The target is an SCP2 domain-containing protein: MGFFKDCSEIDKYIGGVFRDAGDHPQSGPKFRAANIVMRVVYTNPDCELTVALRDDFRVVCGPSNLTPDVTMTMPADVADQFWRGNYNLTIGLAKGQVKAKGPIGKILRLIPLTKPLFGSYREKIAEKDREQSRGGLTR

The starting antibody Fv, numbered sequentially along its heavy (H:) and light (L:) chains, is: VH: QVQLQESGPGLVKPSETLSLTCTVSGGFIDGRYWSWIRQPPGKGLEWIGYIDYGGDTKYNPSLRSRVTISVDTSKNQFSLKLSSVTAADTAVYYCARFYRYSRGSPQILLIWGQGTMVTVSS VL: DIQMTQSPSSLSASVGDRVTITCQASQDIRNNLNWYQQKPGKAPKLLIYDASGLYTGVPSRFSGSGSGTDFTFTISSLQPEDIATYYCQQDYSTPPTFGLGTKVDIK

A model of the two together, with the target as the first chain:
Amino acid sequence: MGFFKDCSEIDKYIGGVFRDAGDHPQSGPKFRAANIVMRVVYTNPDCELTVALRDDFRVVCGPSNLTPDVTMTMPADVADQFWRGNYNLTIGLAKGQVKAKGPIGKILRLIPLTKPLFGSYREKIAEKDREQSRGGLTR
Amino acid sequence: QVQLQESGPGLVKPSETLSLTCTVSGGFIDGRYWSWIRQPPGKGLEWIGYIDYGGDTKYNPSLRSRVTISVDTSKNQFSLKLSSVTAADTAVYYCARFYRYSRGSPQILLIWGQGTMVTVSS
Amino acid sequence: DIQMTQSPSSLSASVGDRVTITCQASQDIRNNLNWYQQKPGKAPKLLIYDASGLYTGVPSRFSGSGSGTDFTFTISSLQPEDIATYYCQQDYSTPPTFGLGTKVDIK
């Protein structure tokens, strides 16, 4: 069973850190300057987020009329580990755990820009970590 | 480019409610953090409060009993209501978009509106 | 509330001078301090975040330093367009609070 219960949790935590990225004082301007639309398709559970890395920065959960330039596919647990700072996305792509279509080089250039956001994600997810620990005691 | 524009009455009578709207253009209001700040004439800046895209609010304790901040995503706007105003509420009112680090209540005020002067006078 | 004490309240300097403004917090705020420029009749504009981070598009003559309770803002070579009031702001705790400002003029 995966870490996230459903798409609503993915949107809350993973979507949340993407929304924060758009205005991050160090990385935000560079994310918006990429001028691409990225779709991430998650499995276990099934979910998709569409991120417009543009001046009109936006995150959409579920169906979207935005046409992606890059589409990535990964297990939701991989996304969690990435935003915790515990996952090498380049290695994951090489090993096929993460799949991508389109100009992936544009995404790879953005990876260093995500590092300042790892602390923010860990703090967002901390409440769920505490709930998991309490729930694990009764399983 | 994202731009913020305050609008509302420039004159409000004592004891009435000050009501302002901030219209966002060049971007979307949902997914972001929005704040109101005011500046009395010739004086410093005072934070009023914020609203996040989920509708959660936080207000300055000095104003909390009189402040309501709300968002209307369909109009790409957020608003301020300040009730029971007095002459002390005369100020330039600014809306702003801010960045919040997750721990505590950090606010880096990235983009400010032009400001609108509100005078409280009978 | 955390009180922010700015010094001086005003100053005059010549074009090309180094200008230094200080800000003292009433308690430890780590590096949670931002600096804003407000030109006459205009809204404030972010210059420095997290005590020392230069915001995108801001000229490199502006800088910030410090941590804890004592912070410094510097203009390395004052320009005519730098006439403004400068504010520090803590964002360590709610409510975020501002210094009273330092008015900078050209002689």
């Amino acid at each position: 069973m995966g870490f996230f219960k459903d798409c609503s949790e993915i949107d809350k935590y993973i979507g949340g850190v993407f929304r924060d990225a758009g205005d991050h004082p160090q990385s935000g301007p560079k994310f918006r300057a990429a001028n691409i639309v990225m779709r991430v398709v998650y499995t276990n559970p099934d979910c998709e987020l569409t991120v417009a890395l543009r001046d009109d920065f936006r995150v959409v959960c579920g169906p979207s009329n935005l046409t992606p330039d890059v589409t990535m596919t990964m297990p939701a647990d991989v996304a969690d580990q990435f935003w915790r700072g515990n996952y090498n996305l380049t290695i994951g792509l090489a090993k096929g755990q993460v799949k991508a279509k389109g100009p992936i080089g544009k995404i790879l250039r953005l990876i260093p820009l995500t590092k300042p956001l790892f602390g923010s994600y860990r703090e967002k997810i901390a409440e769920k970590d505490r709930e998991q620990s309490r729930g694990g005691l009764t399983r | 480019q994202v731009q913020l524009q305050e609008s509302g009455p420039g004159l409000v009578k004592p004891s009435e409610t000050l009501s302002l709207t901030c219209t966002v253009s060049g971007g979307f209001i949902d997914g972001r953090y929005w704040s109101w700040i005011r500046q009395p004439p010739g004086k410093g800046l005072e934070w009023i409060g914020y609203i996040d895209y989920g509708g959660d609010t936080k207000y300055n304790p000095s104003l909390r009993s009189r402040v309501t901040i709300s968002v209307d995503t369909s109009k790409n706007q957020f608003s301020l209501k300040l009730s029971s105003v007095t002459a002390a509420d005369t100020a330039v009112y600014y809306c702003a978009r801010f960045y919040r680090y997750s721990r505590g209540s950090p606010q880096i005020l990235l983009i400010w509106g032009q400001g609108t002067m509100v005078t409280v006078s009978s | 509330d955390i009180q922010m004490t700015q010094s001086p309240s005003s100053l005059s300097a010549s074009v090309g001078d180094r200008v230094t403004i200080t800000c003292q917090a009433s308690q430890d705020i780590r590096n949670n301090l931002n600096w804003y420029q407000q030109k006459p009749g205009k809204a404030p504009k972010l210059l420095i975040y997290d005590a020392s981070g230069l915001y995108t598009g801001v000229p490199s003559r502006f800088s910030g330093s410090g941590s804890g309770t004592d912070f410094t803002f510097t203009i390395s070579s004052l320009q005519p367009e730098d006439i403004a009031t400068y504010y520090c702001q803590q964002d360590y705790s709610t409510p975020p609070t501002f210094g009273l400002g330092t008015k900078v003029d050209i002689k």

Every structure and binding effect here is a computed prediction, and nothing has been measured.

How does H:Y99W affect binding?

Result: Predicted binding is greatly impaired, so the starting Fv remains the working design. H:Y99, in CDR-H3, rests against target D20, D23, H24 and P25. Tryptophan keeps these contacts and adds a hydrogen bond to the D20 backbone, but H:S102 loses its bond to the target S120 backbone and H:R103 stops packing against target E123. The larger ring may displace the rest of the loop.

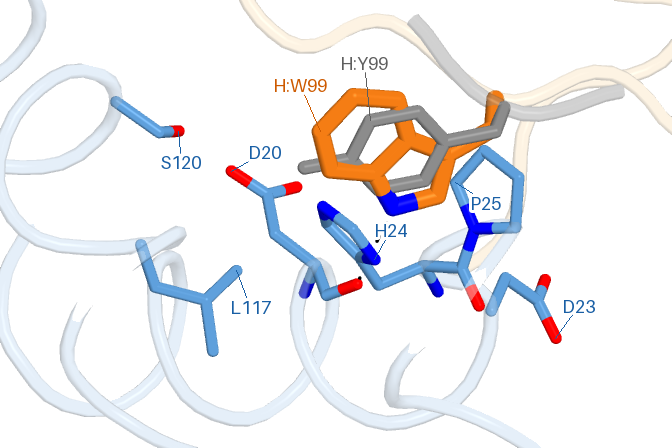
H:Y99W near target D20, D23, H24 and P25, with the old side chain gray, the new one orange and the target blue. Dashes in these pictures mark polar contacts in a single prediction; the text goes by what most predictions agree on, which may be fewer bonds.

Would H:D30Y strengthen the binder's grip?

Result: No, the modelled grip is far weaker, and the mutation is dropped. This CDR-H1 aspartate forms a salt bridge with target R58, whereas tyrosine hydrogen-bonds to target D11 and leans on R19. Several neighbouring contacts rearrange, suggesting that the bridge helps position the binder.

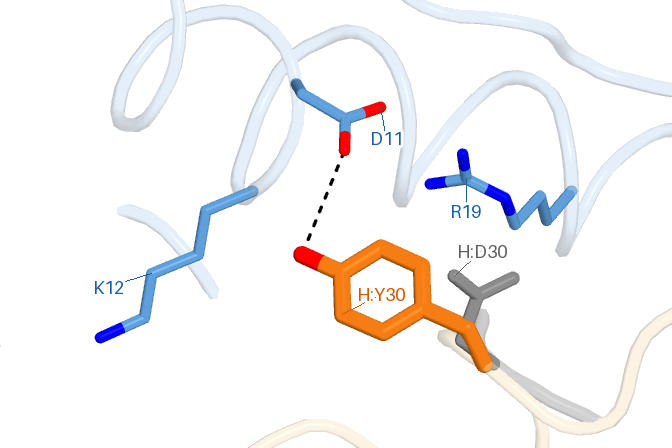
H:D30Y with target D11, K12 and R19, the old binder overlaid on the new pose.

Does H:L110F reduce affinity?

Result: Yes, predicted affinity falls sharply, so leucine stays. In CDR-H3 it sits against target D23. Phenylalanine may be too bulky there, but the modelled complex is too uncertain to tell.

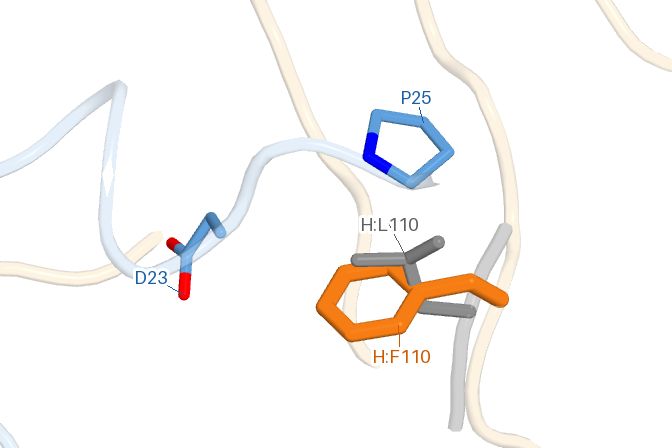
H:L110F with target D23 and P25.

What do H:Y33F and L:Y55L together do to binding?

Result: Computed binding is badly impaired, and neither is kept. H:Y33 in CDR-H1 only grazes target D20 and K124, while L:Y55 in CDR-L2 lies against target P25. The mutant cannot be placed reliably, and either change could be responsible.

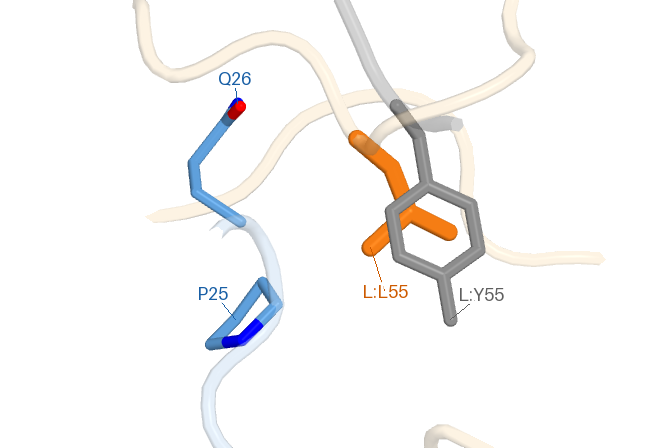
L:Y55L with target P25 and Q26.

Would H:R32H tighten the hold on the target?

Result: Yes, binding is predicted to strengthen, and this becomes the working design. The CDR-H1 arginine contacts target F57 and salt-bridges to D23, whereas histidine simply hydrogen-bonds to D23. The contacts alone do not explain the gain, though a compact, mostly neutral residue may suit a site where H:R97 already pairs with that aspartate.

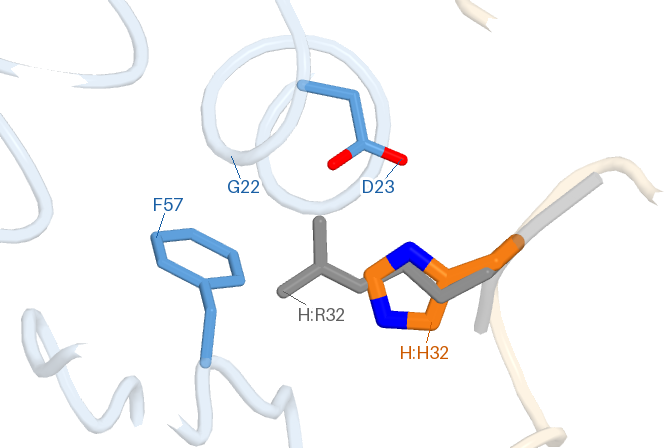
H:R32H with target G22, D23 and F57.

Does combining H:Y33H with H:S102P lower affinity?

Result: No, predicted affinity rises, and both join the working design. H:H33 makes no lasting target contact, where tyrosine made only marginal ones. In CDR-H3, serine merely brushes target E123, while proline nestles against S120 and E123. That packing could help, but this design cannot separate the two mutations.

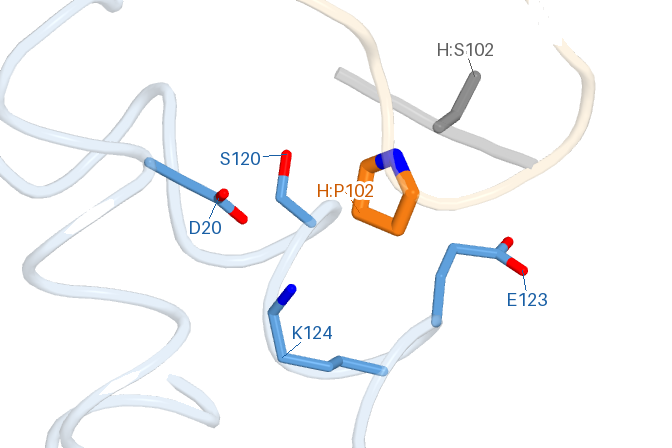
H:S102P with target D20, S120, E123 and K124.

How does binding respond to H:H32R plus H:R103S?

Result: Modelled binding is impaired, and both are discarded. The restored H:R32 salt-bridges to target D23 but also approaches the target's own R32, a possible repulsion. In CDR-H3, H:S103 replaces a salt bridge to target E123 with hydrogen bonds. Either change might be costly.

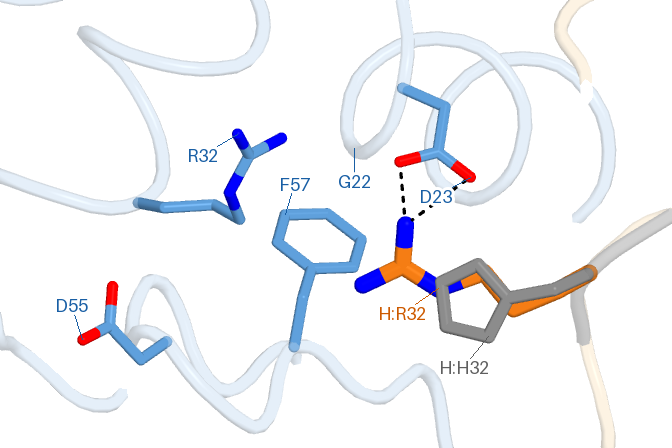
H:H32R with target D23, R32 and F57.

Would H:F28Y with H:R103H strengthen the grip?

Result: No, predicted binding stays roughly where it was, and the working design stands. Either ring at H:28, in CDR-H1, lies against target D56 and R58. H:H103 still touches target E123 without the salt bridge, hinting that this charge pair is dispensable.

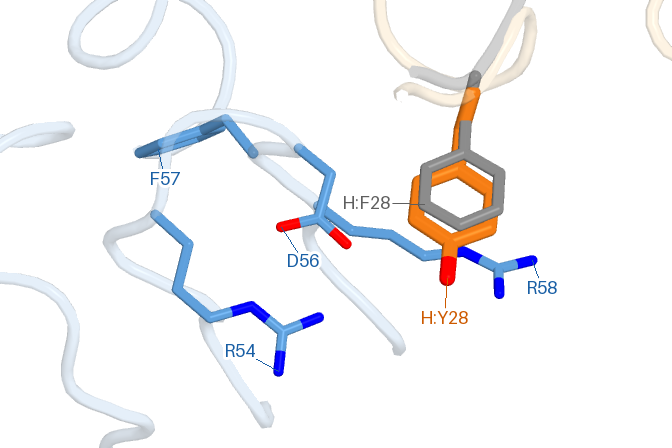
H:F28Y with target R54, D56, F57 and R58.

Does H:F28Y alone reduce affinity?

Result: No, computed affinity seems steady, and phenylalanine is retained. Packing against target D56 and R58 persists, so the added hydroxyl appears to contribute little. This also implies that H:R103H is close to neutral.

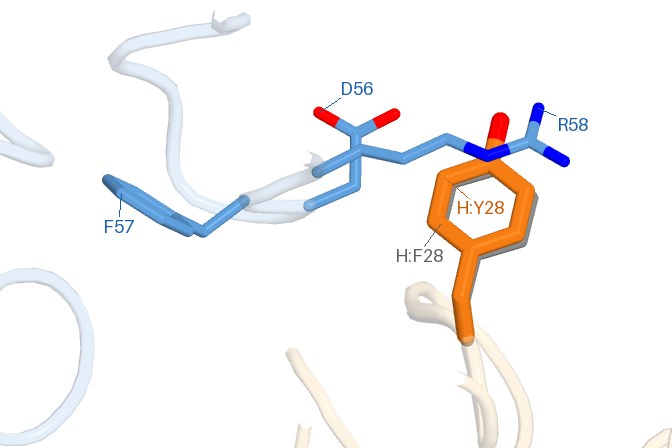
H:F28Y with target D56, F57 and R58.

What is the effect of H:Y53R on binding?

Result: Predicted binding improves, and the mutation enters the working design. The CDR-H2 tyrosine rests on target R19. Arginine preserves that contact, hydrogen-bonds to the target G16 backbone and forms a salt bridge with D20. These additions apparently outweigh the nearby positive charges of target R19 and K124.

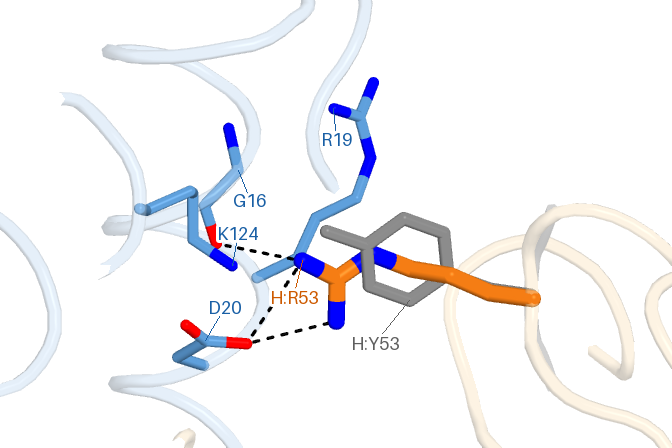
H:Y53R with target G16, R19, D20 and K124.

Would H:R103S by itself tighten binding?

Result: No, the expected grip is about the same, so arginine stays. Serine gives up packing against target E123, but the hydrogen bond from the binder's backbone survives. This points to H:H32R as the earlier liability, although the working design has since changed.

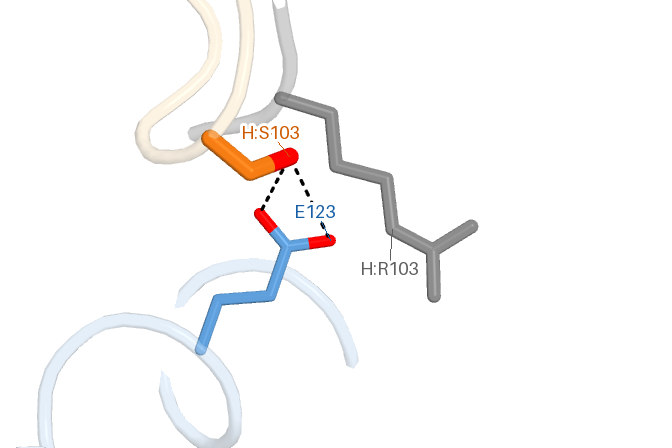
H:R103S with target E123.

Do H:R97N and H:R103H together reduce affinity?

Result: Yes, predicted affinity drops steeply, and neither is adopted. H:R97 in CDR-H3 packs and salt-bridges with target D23, which the shorter, neutral asparagine hardly reaches. H:H103 also loses most contact with target E123. Since H:R103H was tolerated before, the missing D23 bridge is the likelier cause.

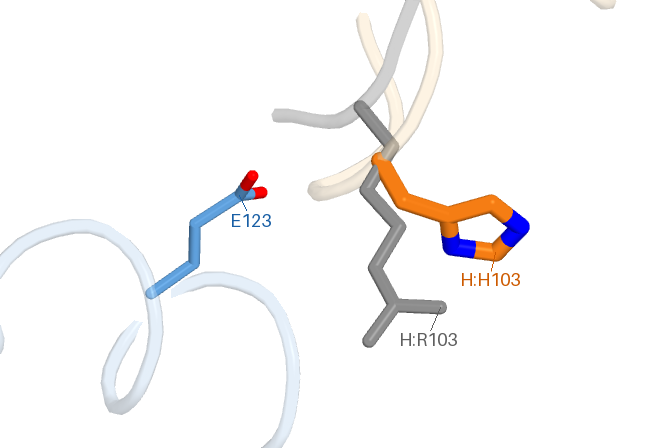
H:R103H with target E123.

How does L:Y49G change binding?

Result: Computed binding is impaired, so tyrosine is kept. This framework residue covers target P25 and Q26, while glycine only skims Q26. Removing the ring probably leaves this target loop without a useful packing surface.

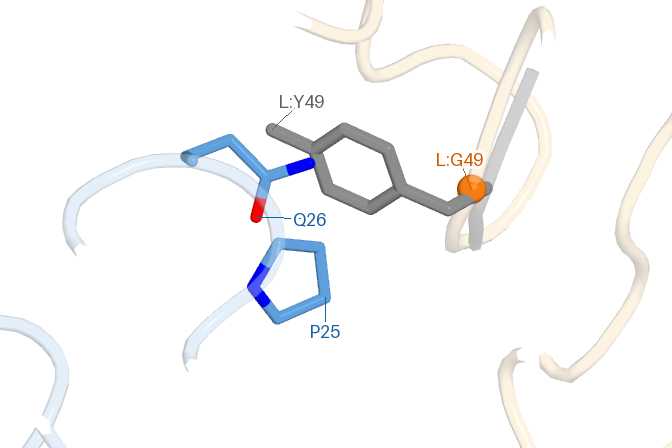
L:Y49G with target P25 and Q26.

Would H:P102E give a stronger hold?

Result: No, modelled binding hardly moves, and proline remains. Proline touches target S120 and E123, whereas glutamate lies along E123 and K124 and salt-bridges to K124. It also comes near the negative target D20, which may cancel the benefit.

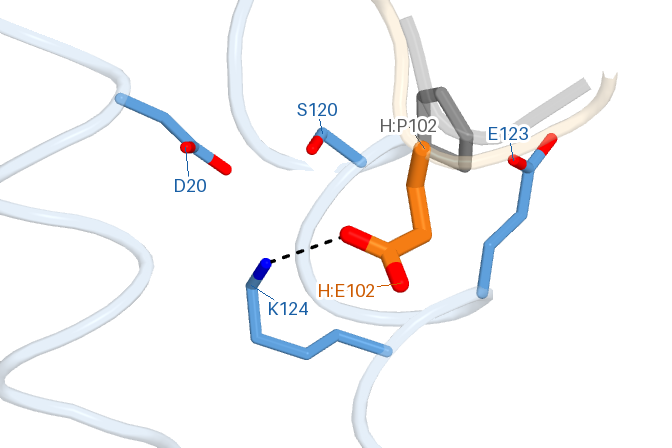
H:P102E with target D20, S120, E123 and K124.

Does H:F98R lower affinity?

Result: Yes, predicted affinity is far lower, and the mutation is rejected. H:F98 in CDR-H3 has only a glancing contact with target D23, and the mutant yields no dependable binding geometry. Contacts do not explain the loss, but the ring may support the loop's shape.

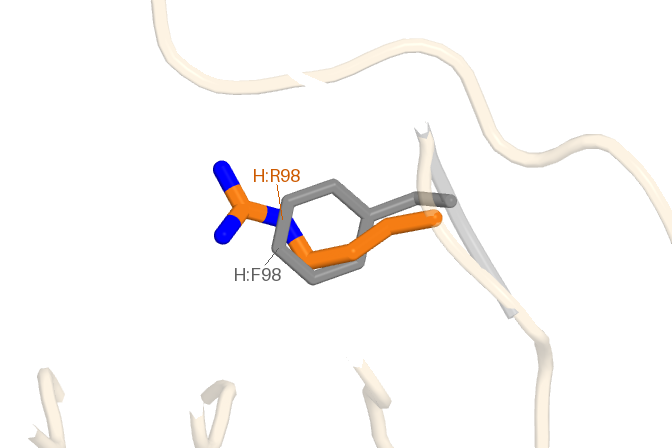
H:F98R, with no target residue near enough to draw.

What happens to binding with L:Y55A?

Result: Binding is predicted to suffer, so tyrosine stays. Its ring lies against target P25, which alanine scarcely reaches. Aromatic rings pack well on proline, and new contacts elsewhere, including H:L110 against P25, apparently fail to compensate.

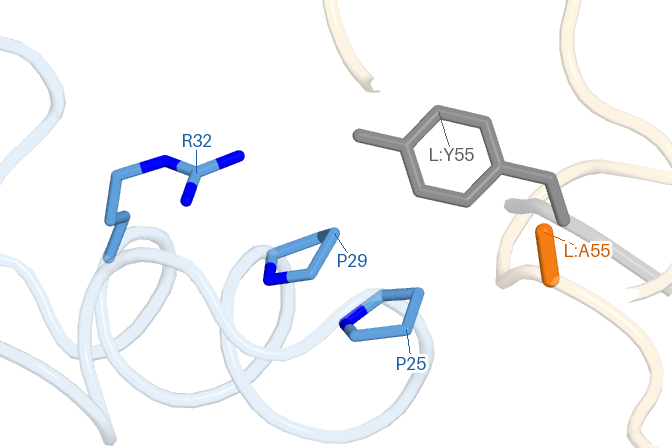
L:Y55A with target P25, P29 and R32.

Would H:P102S strengthen the grip?

Result: No, predicted binding is about level, and the working design keeps proline. Serine exchanges packing against target S120 and E123 for a hydrogen bond to E123. This neutral reversal suggests that H:Y33H drove the earlier paired gain, though its contacts do not show why and H:Y53R has been added since.

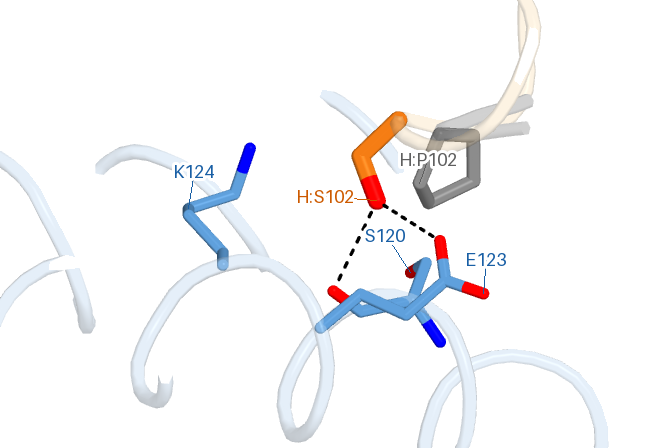
H:P102S with target S120, E123 and K124.

The best design overall carries H:R32H, H:Y33H, H:Y53R and H:S102P. It is predicted to bind far better than the start, with a confidently modelled interface.

Its sequence is: VH: QVQLQESGPGLVKPSETLSLTCTVSGGFIDGHHWSWIRQPPGKGLEWIGYIDRGGDTKYNPSLRSRVTISVDTSKNQFSLKLSSVTAADTAVYYCARFYRYPRGSPQILLIWGQGTMVTVSS VL: DIQMTQSPSSLSASVGDRVTITCQASQDIRNNLNWYQQKPGKAPKLLIYDASGLYTGVPSRFSGSGSGTDFTFTISSLQPEDIATYYCQQDYSTPPTFGLGTKVDIK

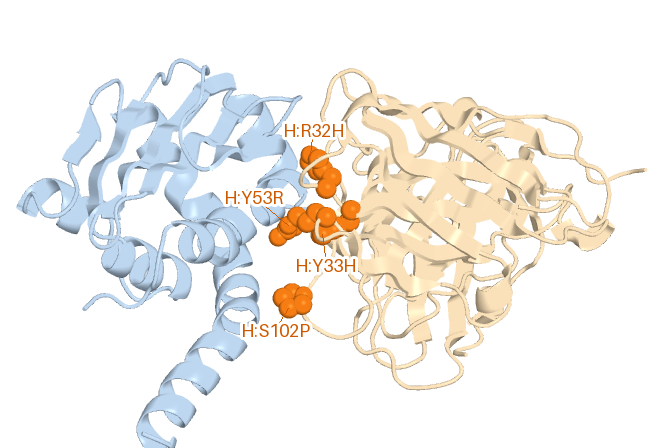
The final complex, with the target pale blue, the binder pale orange and the side chains that differ from the start as orange spheres.

The predictions favor a binder that meets the target's acidic helix residues with arginines, H:R53 for D20 and H:R97 for D23. At H:32, they prefer a hydrogen-bonding histidine to another arginine. They also favor aromatic packing around target P25 from H:Y99, L:Y49 and L:Y55, and support keeping aspartate at H:30, phenylalanine at H:98, leucine at H:110 and, more tentatively, histidine at H:33.

There is more freedom at H:102 and H:103, which face target E123, and H:28 accepts phenylalanine or tyrosine. For predicted affinity, avoid enlarging H:Y99 or H:L110, putting tyrosine at H:30 or arginine at H:98, stripping the rings from L:Y49 or L:Y55, and giving up the salt bridge between H:R97 and target D23.